# Redesigning a minibinder against a Bacillota acyltransferase

Target acyltransferase: MKIKDSVKVTLGRIRVRIFGVSAGSGVYIGKHCSLKGKQRITLDDSVIIRPYVQIWSGGGAVRIGEGSEVGERCRISIANSLKIGKKVLLSPNVYITDCDHEYRNVVVPVIDQGIVQKGQKVSIGDGSYIGINAVIVGNVEIGKHCVIGANSVVTKDVPDYSVAVGSPAKVIKKIN

Starting minibinder: GKYNVKNTPENVELLEIFAEYYKLDPEDTKKGELTFLKDKTPEEKEEIEEEFEEILELMAERDQ

Computed backbone of the complex, before any changes:
Amino acid sequence: MKIKDSVKVTLGRIRVRIFGVSAGSGVYIGKHCSLKGKQRITLDDSVIIRPYVQIWSGGGAVRIGEGSEVGERCRISIANSLKIGKKVLLSPNVYITDCDHEYRNVVVPVIDQGIVQKGQKVSIGDGSYIGINAVIVGNVEIGKHCVIGANSVVTKDVPDYSVAVGSPAKVIKKIN
Amino acid sequence: GKYNVKNTPENVELLEIFAEYYKLDPEDTKKGELTFLKDKTPEEKEEIEEEFEEILELMAERDQ
């Protein structure tokens, strides 16, 4: 039993109107998503947001480029800036944040120290693929046409046309 | 139903779009009730009912 894909696209358009985010034509938002900071979130044409996705902007701009897809259960938490290019595929359960919790004061519990966010931003270049369960955290530029392996933790830049895997992720191969 | 959905022009428009797509009675849909004007399997009805409830919930949360 199934409902046709065209029906789900129509419902996703209704959710775009309800959330009130800046969205291009053909944008789809799946069920059970949470979008906060709507004035700072821009979804370009044909972007697909799969179900159970959280996009929370606490102050920074989130822009997702044309034709990109955010997989189920992805979580995006942005204080400064996130730019996802065109035709980027985020597999399910990817976590992206441009901030870290402050921890260096050893006489104060970490929960009471706040976050470290100044100047950090995340970008993912056109055509890149982010594998399932990957974590992208901090100040990271992932280039165009990259492949980030499943379960990887990316904390440093990944050059264009690279395969990076592991925790912490390391480049293991150039694609061209 | 159980959601306090405001009868704004935008909500009315969105519920009419929903009803047209699924071939539902639009007046019942605007009242929070599903009346199917075309045959659907029980599984299709259940999925449509779940989608409808989620849409109403989102409208209510937004309009609080």

Every structure and binding outcome here comes from prediction, not from measurement.

## p.Glu13Gln + p.Glu54Lys

In the starting design, our first reference, binder Glu13 forms a salt bridge with target Arg17. Binder Glu54 pairs with target Arg15, rests against Lys31 and His32, and hydrogen-bonds to the His32 backbone.

Together, the swaps severely impair predicted binding. No reliable bound arrangement emerges. Removing two acids that face arginines, and making one of them positive, is a plausible cause, though neither swap is tested alone.

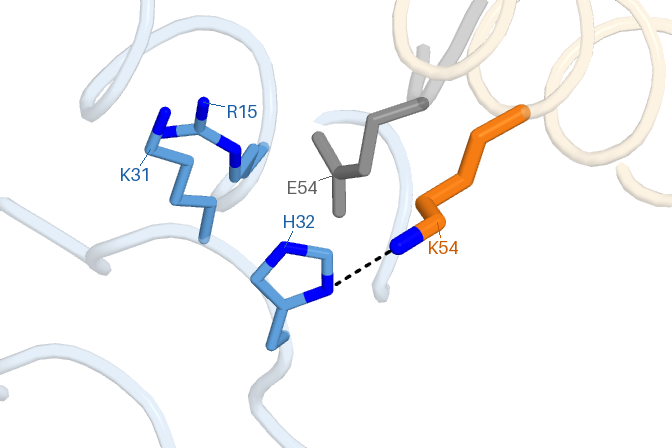
The p.Glu54Lys swap beside target Arg15, Lys31 and His32, with the old side chain gray, the new one orange and target residues blue. Here and below, any dashes link polar atoms that lie close in one sampled model; the text follows the consensus of the predictions, so the two can differ.

## p.Tyr22Phe

Tyr22, in the binder's first helix, lies against target Ile3, Val7 and Leu11.

The computed verdict is beneficial, and this variant becomes the reference. Phe22 keeps Val7 and Leu11, while binder Leu14 gains target Ile18 and binder Glu10 loses its salt bridge to target Arg17. Either ring can cover this nonpolar patch, so the gain may reflect small adjustments elsewhere.

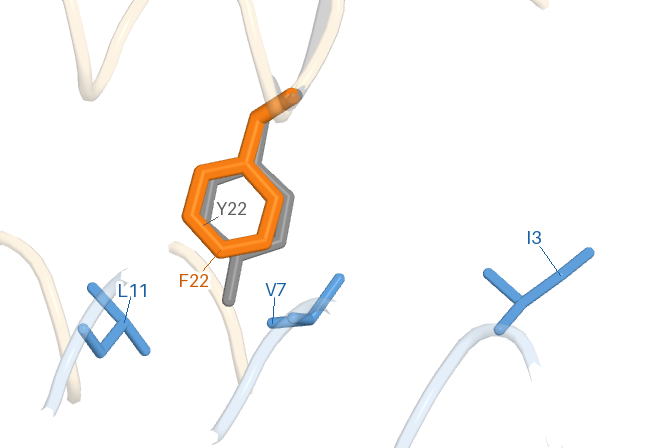
The p.Tyr22Phe swap with target Ile3, Val7 and Leu11.

## p.Tyr21Ala

Next door, binder Tyr21 touches target Val7 and Thr10.

The variant is predicted to bind better, and the swap is carried forward. Ala21 touches only Thr10. Lost contact does not explain a gain, but the large, polar-tipped ring may have cost more to accommodate than it returned.

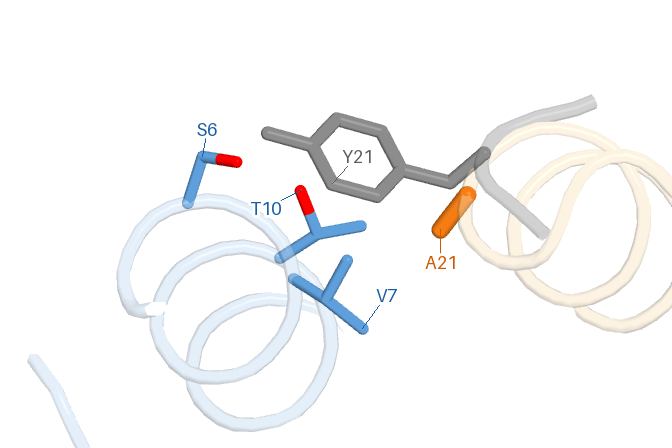
The p.Tyr21Ala swap with target Ser6, Val7 and Thr10.

## p.Glu51Gln

Glu51, in the binder's third helix, contacts target Ile3 and Leu11 and forms salt bridges with Arg15 and Lys31.

The prediction is no real change in binding, so the reference stays. Gln51 keeps Leu11 and hydrogen-bonds to Arg15. A neutral polar partner for that arginine appears to suffice.

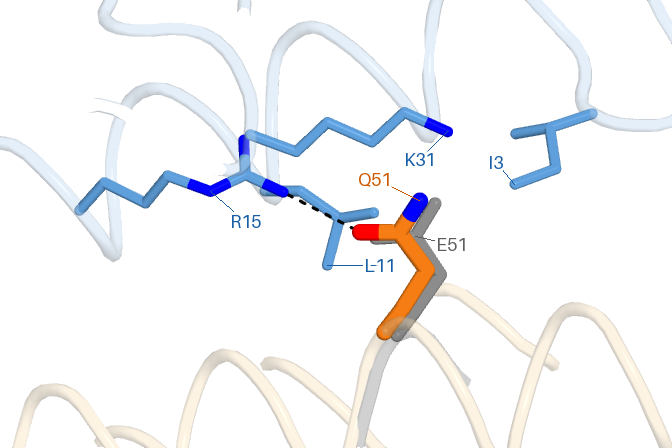
The p.Glu51Gln swap with target Ile3, Leu11, Arg15 and Lys31.

## p.Glu47Asp + p.Met59Gly

Binder Glu47 touches target Ile3 and hydrogen-bonds to its backbone. Further along the third helix, Met59 meets target Ile18.

For this variant, predicted binding deteriorates sharply. The binder shifts: Asp47 pairs with target Lys8, Gly59 hardly reaches Ile18, and binder Glu13 and Leu14 both lose target Arg17. Glycine removes a nonpolar side chain and tends to destabilize helices, but either swap could contribute.

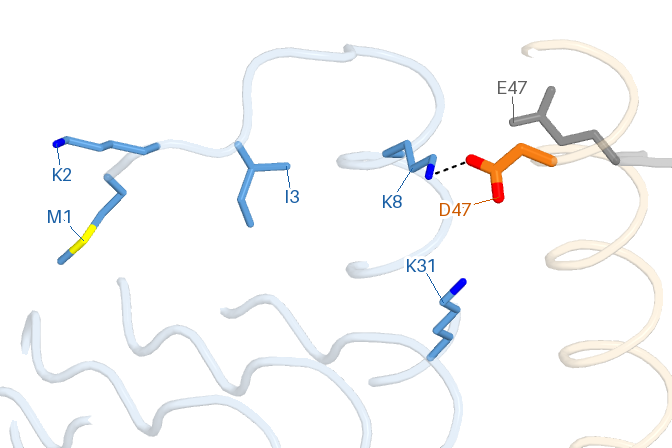
The p.Glu47Asp swap with target Met1, Lys2, Ile3, Lys8 and Lys31.

## p.Leu14Trp

Leu14, in the binder's first helix, sits against target Ile14 and Arg17.

Placed in the reference, tryptophan greatly weakens modelled binding. Trp14 touches Arg17 and Ile18 but not Ile14, and binder Phe22 and Glu47 lose target Ile3. Despite some new contacts elsewhere, the bulky ring probably disturbs how the helices seat.

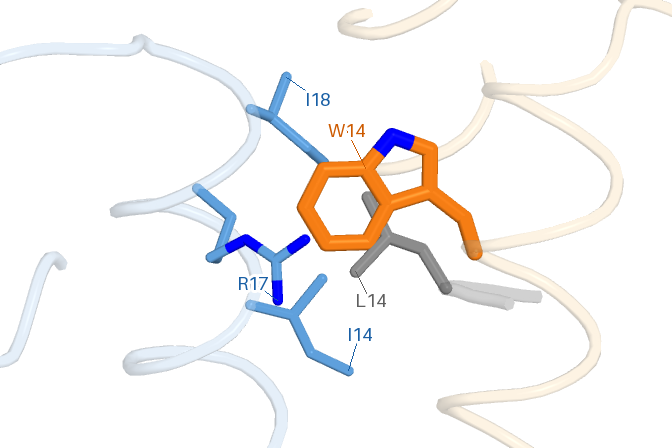
The p.Leu14Trp swap with target Ile14, Arg17 and Ile18.

## p.Glu51Met + p.Arg62Val

Binder Glu51 pairs with target Arg15 and Lys31 while touching Ile3 and Leu11. Binder Arg62 leans on target Ile18.

The pair is predicted to be detrimental. Met51 retains only the nonpolar contacts, Val62 touches target Ile18 and Phe19, and binder Glu54 loses its backbone hydrogen bond. Since glutamine is tolerated at 51, losing every polar link there may matter, although the valine's share is unknown.

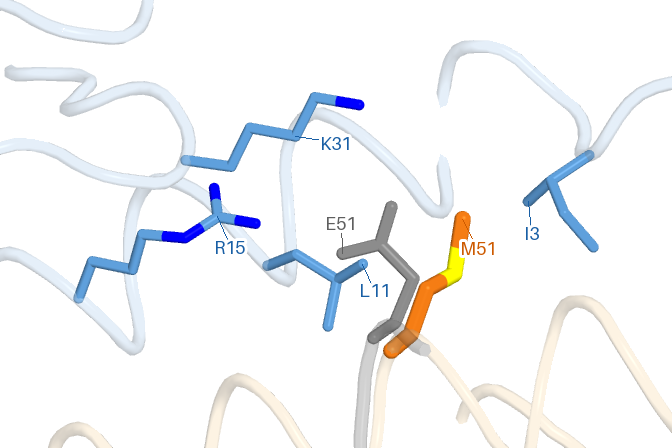
The p.Glu51Met swap with target Ile3, Leu11, Arg15 and Lys31.

## p.Ala21Arg + p.Glu47Val

Binder Ala21 touches target Thr10, and binder Glu47 holds target Ile3 through side-chain contact and a backbone hydrogen bond.

This variant is expected to bind worse. Arg21 adds hydrogen bonds to target Ser6 and Thr10, while Val47 still touches Ile3 but cannot make the old hydrogen bond. That loss, or another positive charge near a basic target surface, may outweigh the additions.

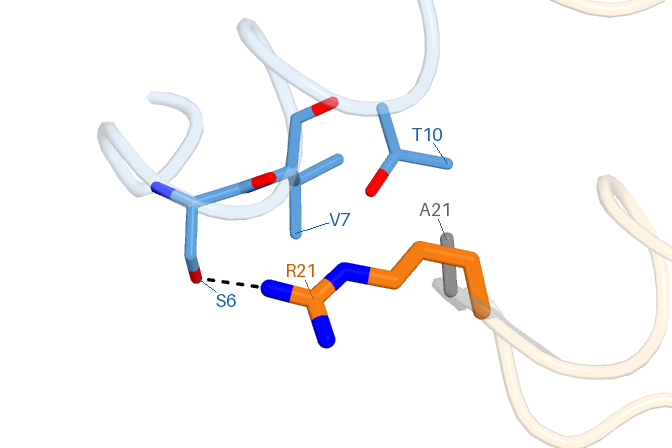
The p.Ala21Arg swap with target Ser6, Val7 and Thr10.

## p.Met59Val

Binder Met59 has one target partner, Ile18.

The result is a worse predicted binder. Val59 still reaches Ile18, but binder Leu14 loses target Ile14. Valine is shorter and branches next to the backbone, which may suit this helical position poorly.

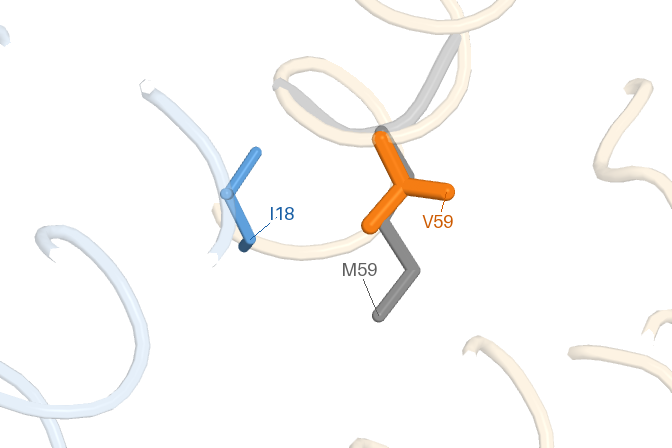
The p.Met59Val swap with target Ile18.

## p.Leu58Tyr + p.Arg62Ile

Late in the binder's third helix, Leu58 nestles against target Arg15, Ile18 and Phe19, and Arg62 touches Ile18.

With both swaps, computed binding falls steeply. Tyr58 leaves Arg15 and hydrogen-bonds to the backbone of target His32 and Cys33, while Ile62 keeps Ile18. Binder Glu51 and Ile55 lose target Ile3 and Ile14, respectively. The larger ring may displace the helix, but its effect is not isolated.

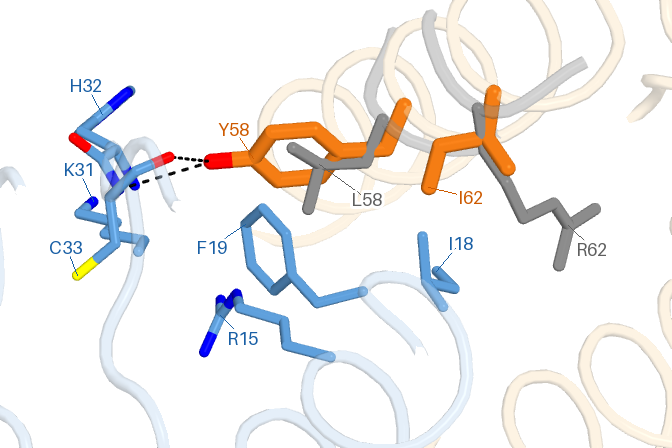
The p.Leu58Tyr + p.Arg62Ile swaps with target Arg15, Ile18, Phe19, Lys31, His32 and Cys33.

## p.Glu54Lys + p.Glu61Met

Binder Glu54 engages target Arg15, Lys31 and the His32 backbone. Binder Glu61 has no lasting target contact.

Introduced into the reference, these swaps strongly impair predicted binding. Lys54 gives up the salt bridge and hydrogen bond and puts its positive charge near Lys31, while Met61 makes no steady contact. Both variants containing Lys54 fare badly, which suggests charge repulsion.

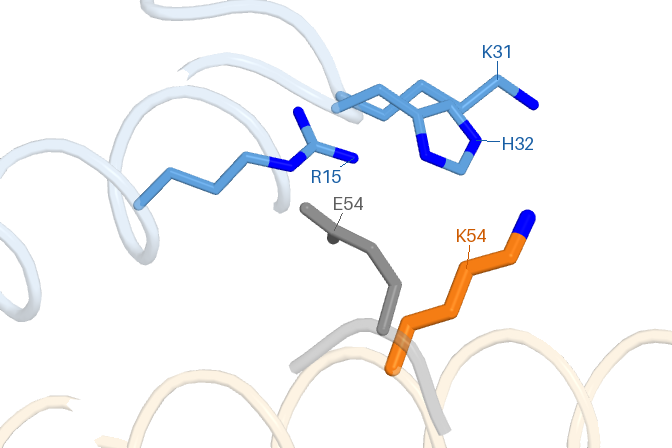
The p.Glu54Lys swap with target Arg15, Lys31 and His32.

## p.Ala21Met

Binder Ala21 meets only target Thr10.

The computed effect is inconsequential, and alanine stays. Met21 reaches target Val7, Thr10 and Leu11, but binder Ile17, Glu51 and Ile55 each lose a contact. Gains and losses may cancel, and a flexible nonpolar side chain seems acceptable here.

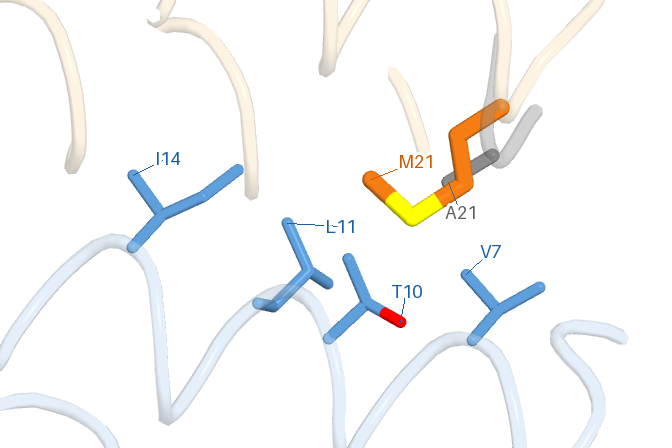
The p.Ala21Met swap with target Val7, Thr10, Leu11 and Ile14.

## p.Glu33Lys + p.Glu54Asp

Glu33, in a binder loop, has no steady target partner. Binder Glu54 pairs with target Arg15, touches Lys31 and hydrogen-bonds to the His32 backbone.

The variant is predicted to bind far better and becomes the reference. Lys33 also lacks a steady partner, and Asp54 keeps all three interactions. Binder Phe18 gains target Ile14, while binder Glu51 loses its bridge to target Lys31 and binder Ile55 loses target Ile18. The shorter acid may fit more snugly, but the contacts do not explain so large a gain, and the swaps share the credit.

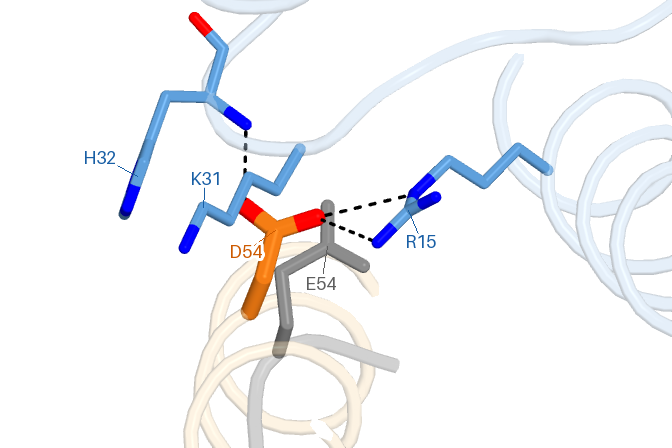
The p.Glu54Asp swap with target Arg15, Lys31 and His32.

## p.Met59Phe

In the new reference, binder Met59 still rests on target Ile18.

Phenylalanine gives a much worse predicted binder. Phe59 keeps that contact, but binder Leu14 loses its own with Ile18. The rigid ring may crowd the space where the two binder helices meet this residue.

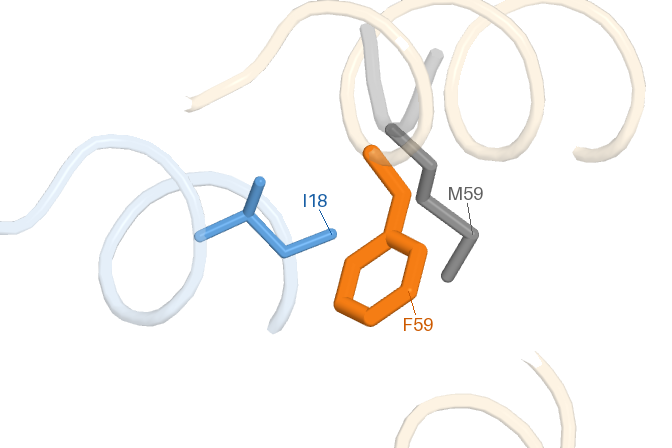
The p.Met59Phe swap with target Ile18.

## p.Met59Leu

Leucine now replaces binder Met59 opposite target Ile18.

Predicted binding persists essentially unchanged, and methionine stays. Leu59 touches Ile18, and binder Leu14 again loses it, so that loss alone cannot explain the phenylalanine result. Shape seems the better guide, since leucine is near methionine in size and also favors helices.

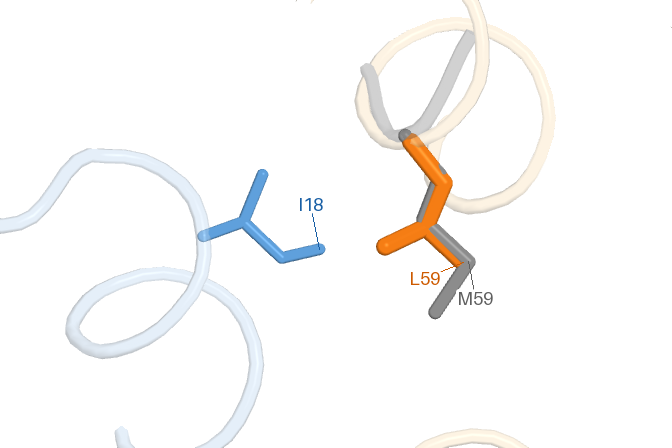
The p.Met59Leu swap with target Ile18.

## p.Glu51Ala

Binder Glu51 now touches target Ile3 and Leu11 and forms a salt bridge with Arg15.

Swapped into the reference, alanine impairs modelled binding. Ala51 keeps only Leu11, and new contacts from binder Glu47 to target Lys2 and the Ile3 backbone do not compensate. This single swap supports the inference that position 51 should offer Arg15 a polar partner.

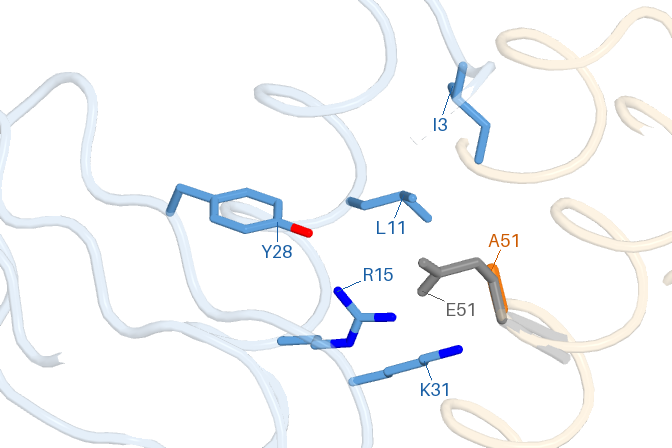
The p.Glu51Ala swap with target Ile3, Leu11, Arg15, Tyr28 and Lys31.

## p.Ala21Tyr + p.Asp54Glu

Binder Ala21 only grazes target Val7 and Thr10, while binder Asp54 engages target Arg15, Lys31 and His32. Both swaps restore starting residues.

The computed verdict is strongly detrimental. Tyr21 hydrogen-bonds to target Ser6 and the Val7 backbone, and Glu54 keeps the same partners as aspartate. The target's Lys31 trades a salt bridge with binder Glu50 for one with Glu51. These contacts do not explain the drop, but it agrees with the earlier gains from replacing these residues.

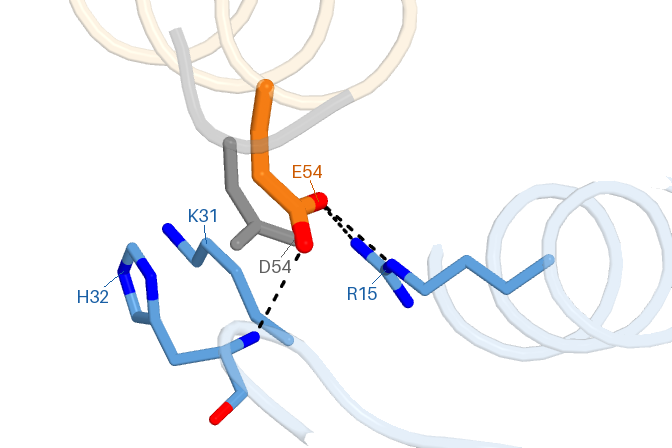
The p.Asp54Glu swap with target Arg15, Lys31 and His32.

## p.Glu51Asp

This swap shortens binder Glu51, which contacts target Ile3, Leu11 and Arg15.

The variant is expected to bind about as well, so the reference holds. Asp51 keeps Leu11 and the Arg15 salt bridge, although both it and binder Glu47 lose Ile3. The polar link appears more important than side-chain length.

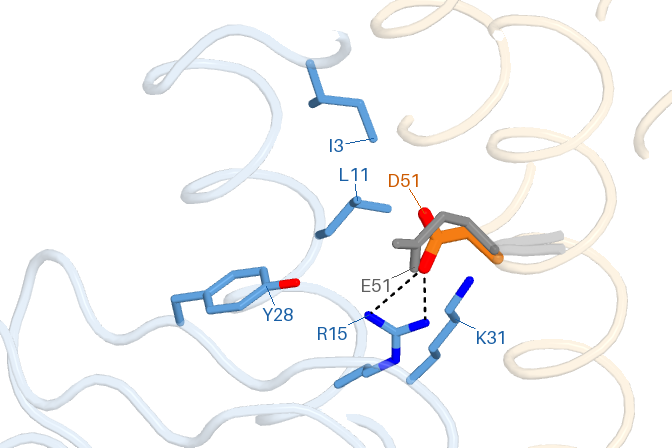
The p.Glu51Asp swap with target Ile3, Leu11, Arg15, Tyr28 and Lys31.

## p.Phe22Tyr

Binder Phe22 lies against target Val7 and Leu11, and this swap returns its hydroxyl.

No change in binding is predicted, and phenylalanine stays. Tyr22 keeps both contacts, while binder Glu47 and Glu51 gain contacts with target Lys31. The earlier advantage of phenylalanine therefore seems to depend on the surrounding sequence.

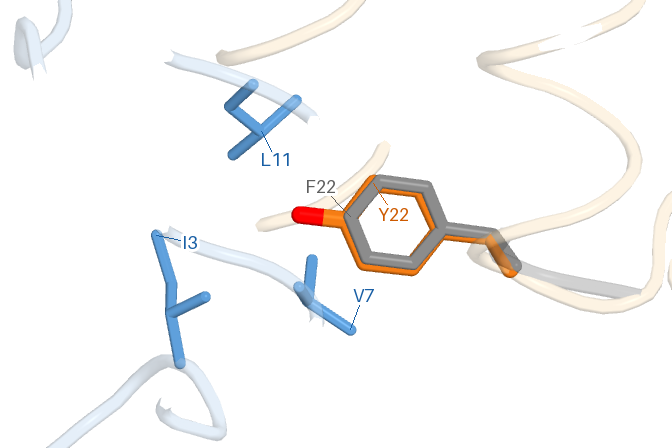
The p.Phe22Tyr swap with target Ile3, Val7 and Leu11.

## The final design

The best design carries p.Tyr21Ala + p.Tyr22Phe + p.Glu33Lys + p.Glu54Asp. Its modelled interface is confident, and it is predicted to bind far better than the start.

Final sequence: GKYNVKNTPENVELLEIFAEAFKLDPEDTKKGKLTFLKDKTPEEKEEIEEEFEDILELMAERDQ

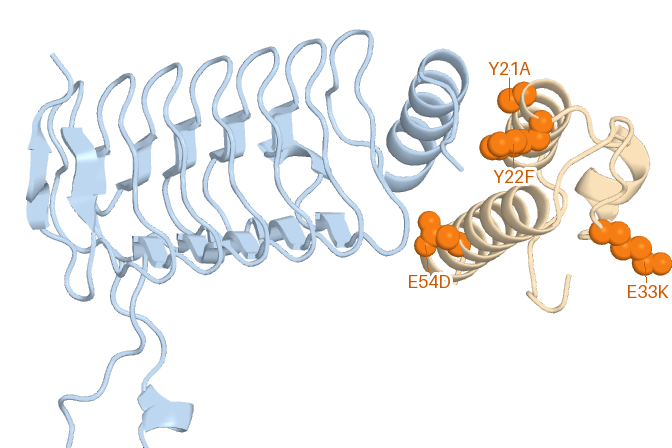
The final complex, with the target pale blue, the binder pale orange and side chains that differ from the start as orange spheres.

## What this target wants

The predictions favor nonpolar side chains along the target's helical strip of Val7, Leu11, Ile14 and Ile18. Binder Leu14, Ile17, Phe18, Phe22, Ile55, Leu58 and Met59 cover it, though 17, 18 and 55 are never varied. Keep leucine at 14 and 58, either phenylalanine or tyrosine at 22, and methionine or leucine at 59. At 21, alanine is enough and methionine is tolerated.

Around that strip, the predictions favor acids facing the target's positive charges. Binder Glu10 and Glu13 pair with target Arg17, Glu50 with target Lys31, and Glu51 and Asp54 with target Arg15. Position 51 accepts glutamate, aspartate or glutamine, while 54 does best as aspartate, tested alongside binder Lys33.

They disfavor tryptophan at binder position 14, tyrosine at 21, alanine at 51, and valine or phenylalanine at 59. Lysine at 54, tyrosine at 58 and glycine at 59 also look risky, though each appears only in paired swaps. Extra hydrogen bonds alone are a poor guide, since several variants gain them and still lose predicted binding.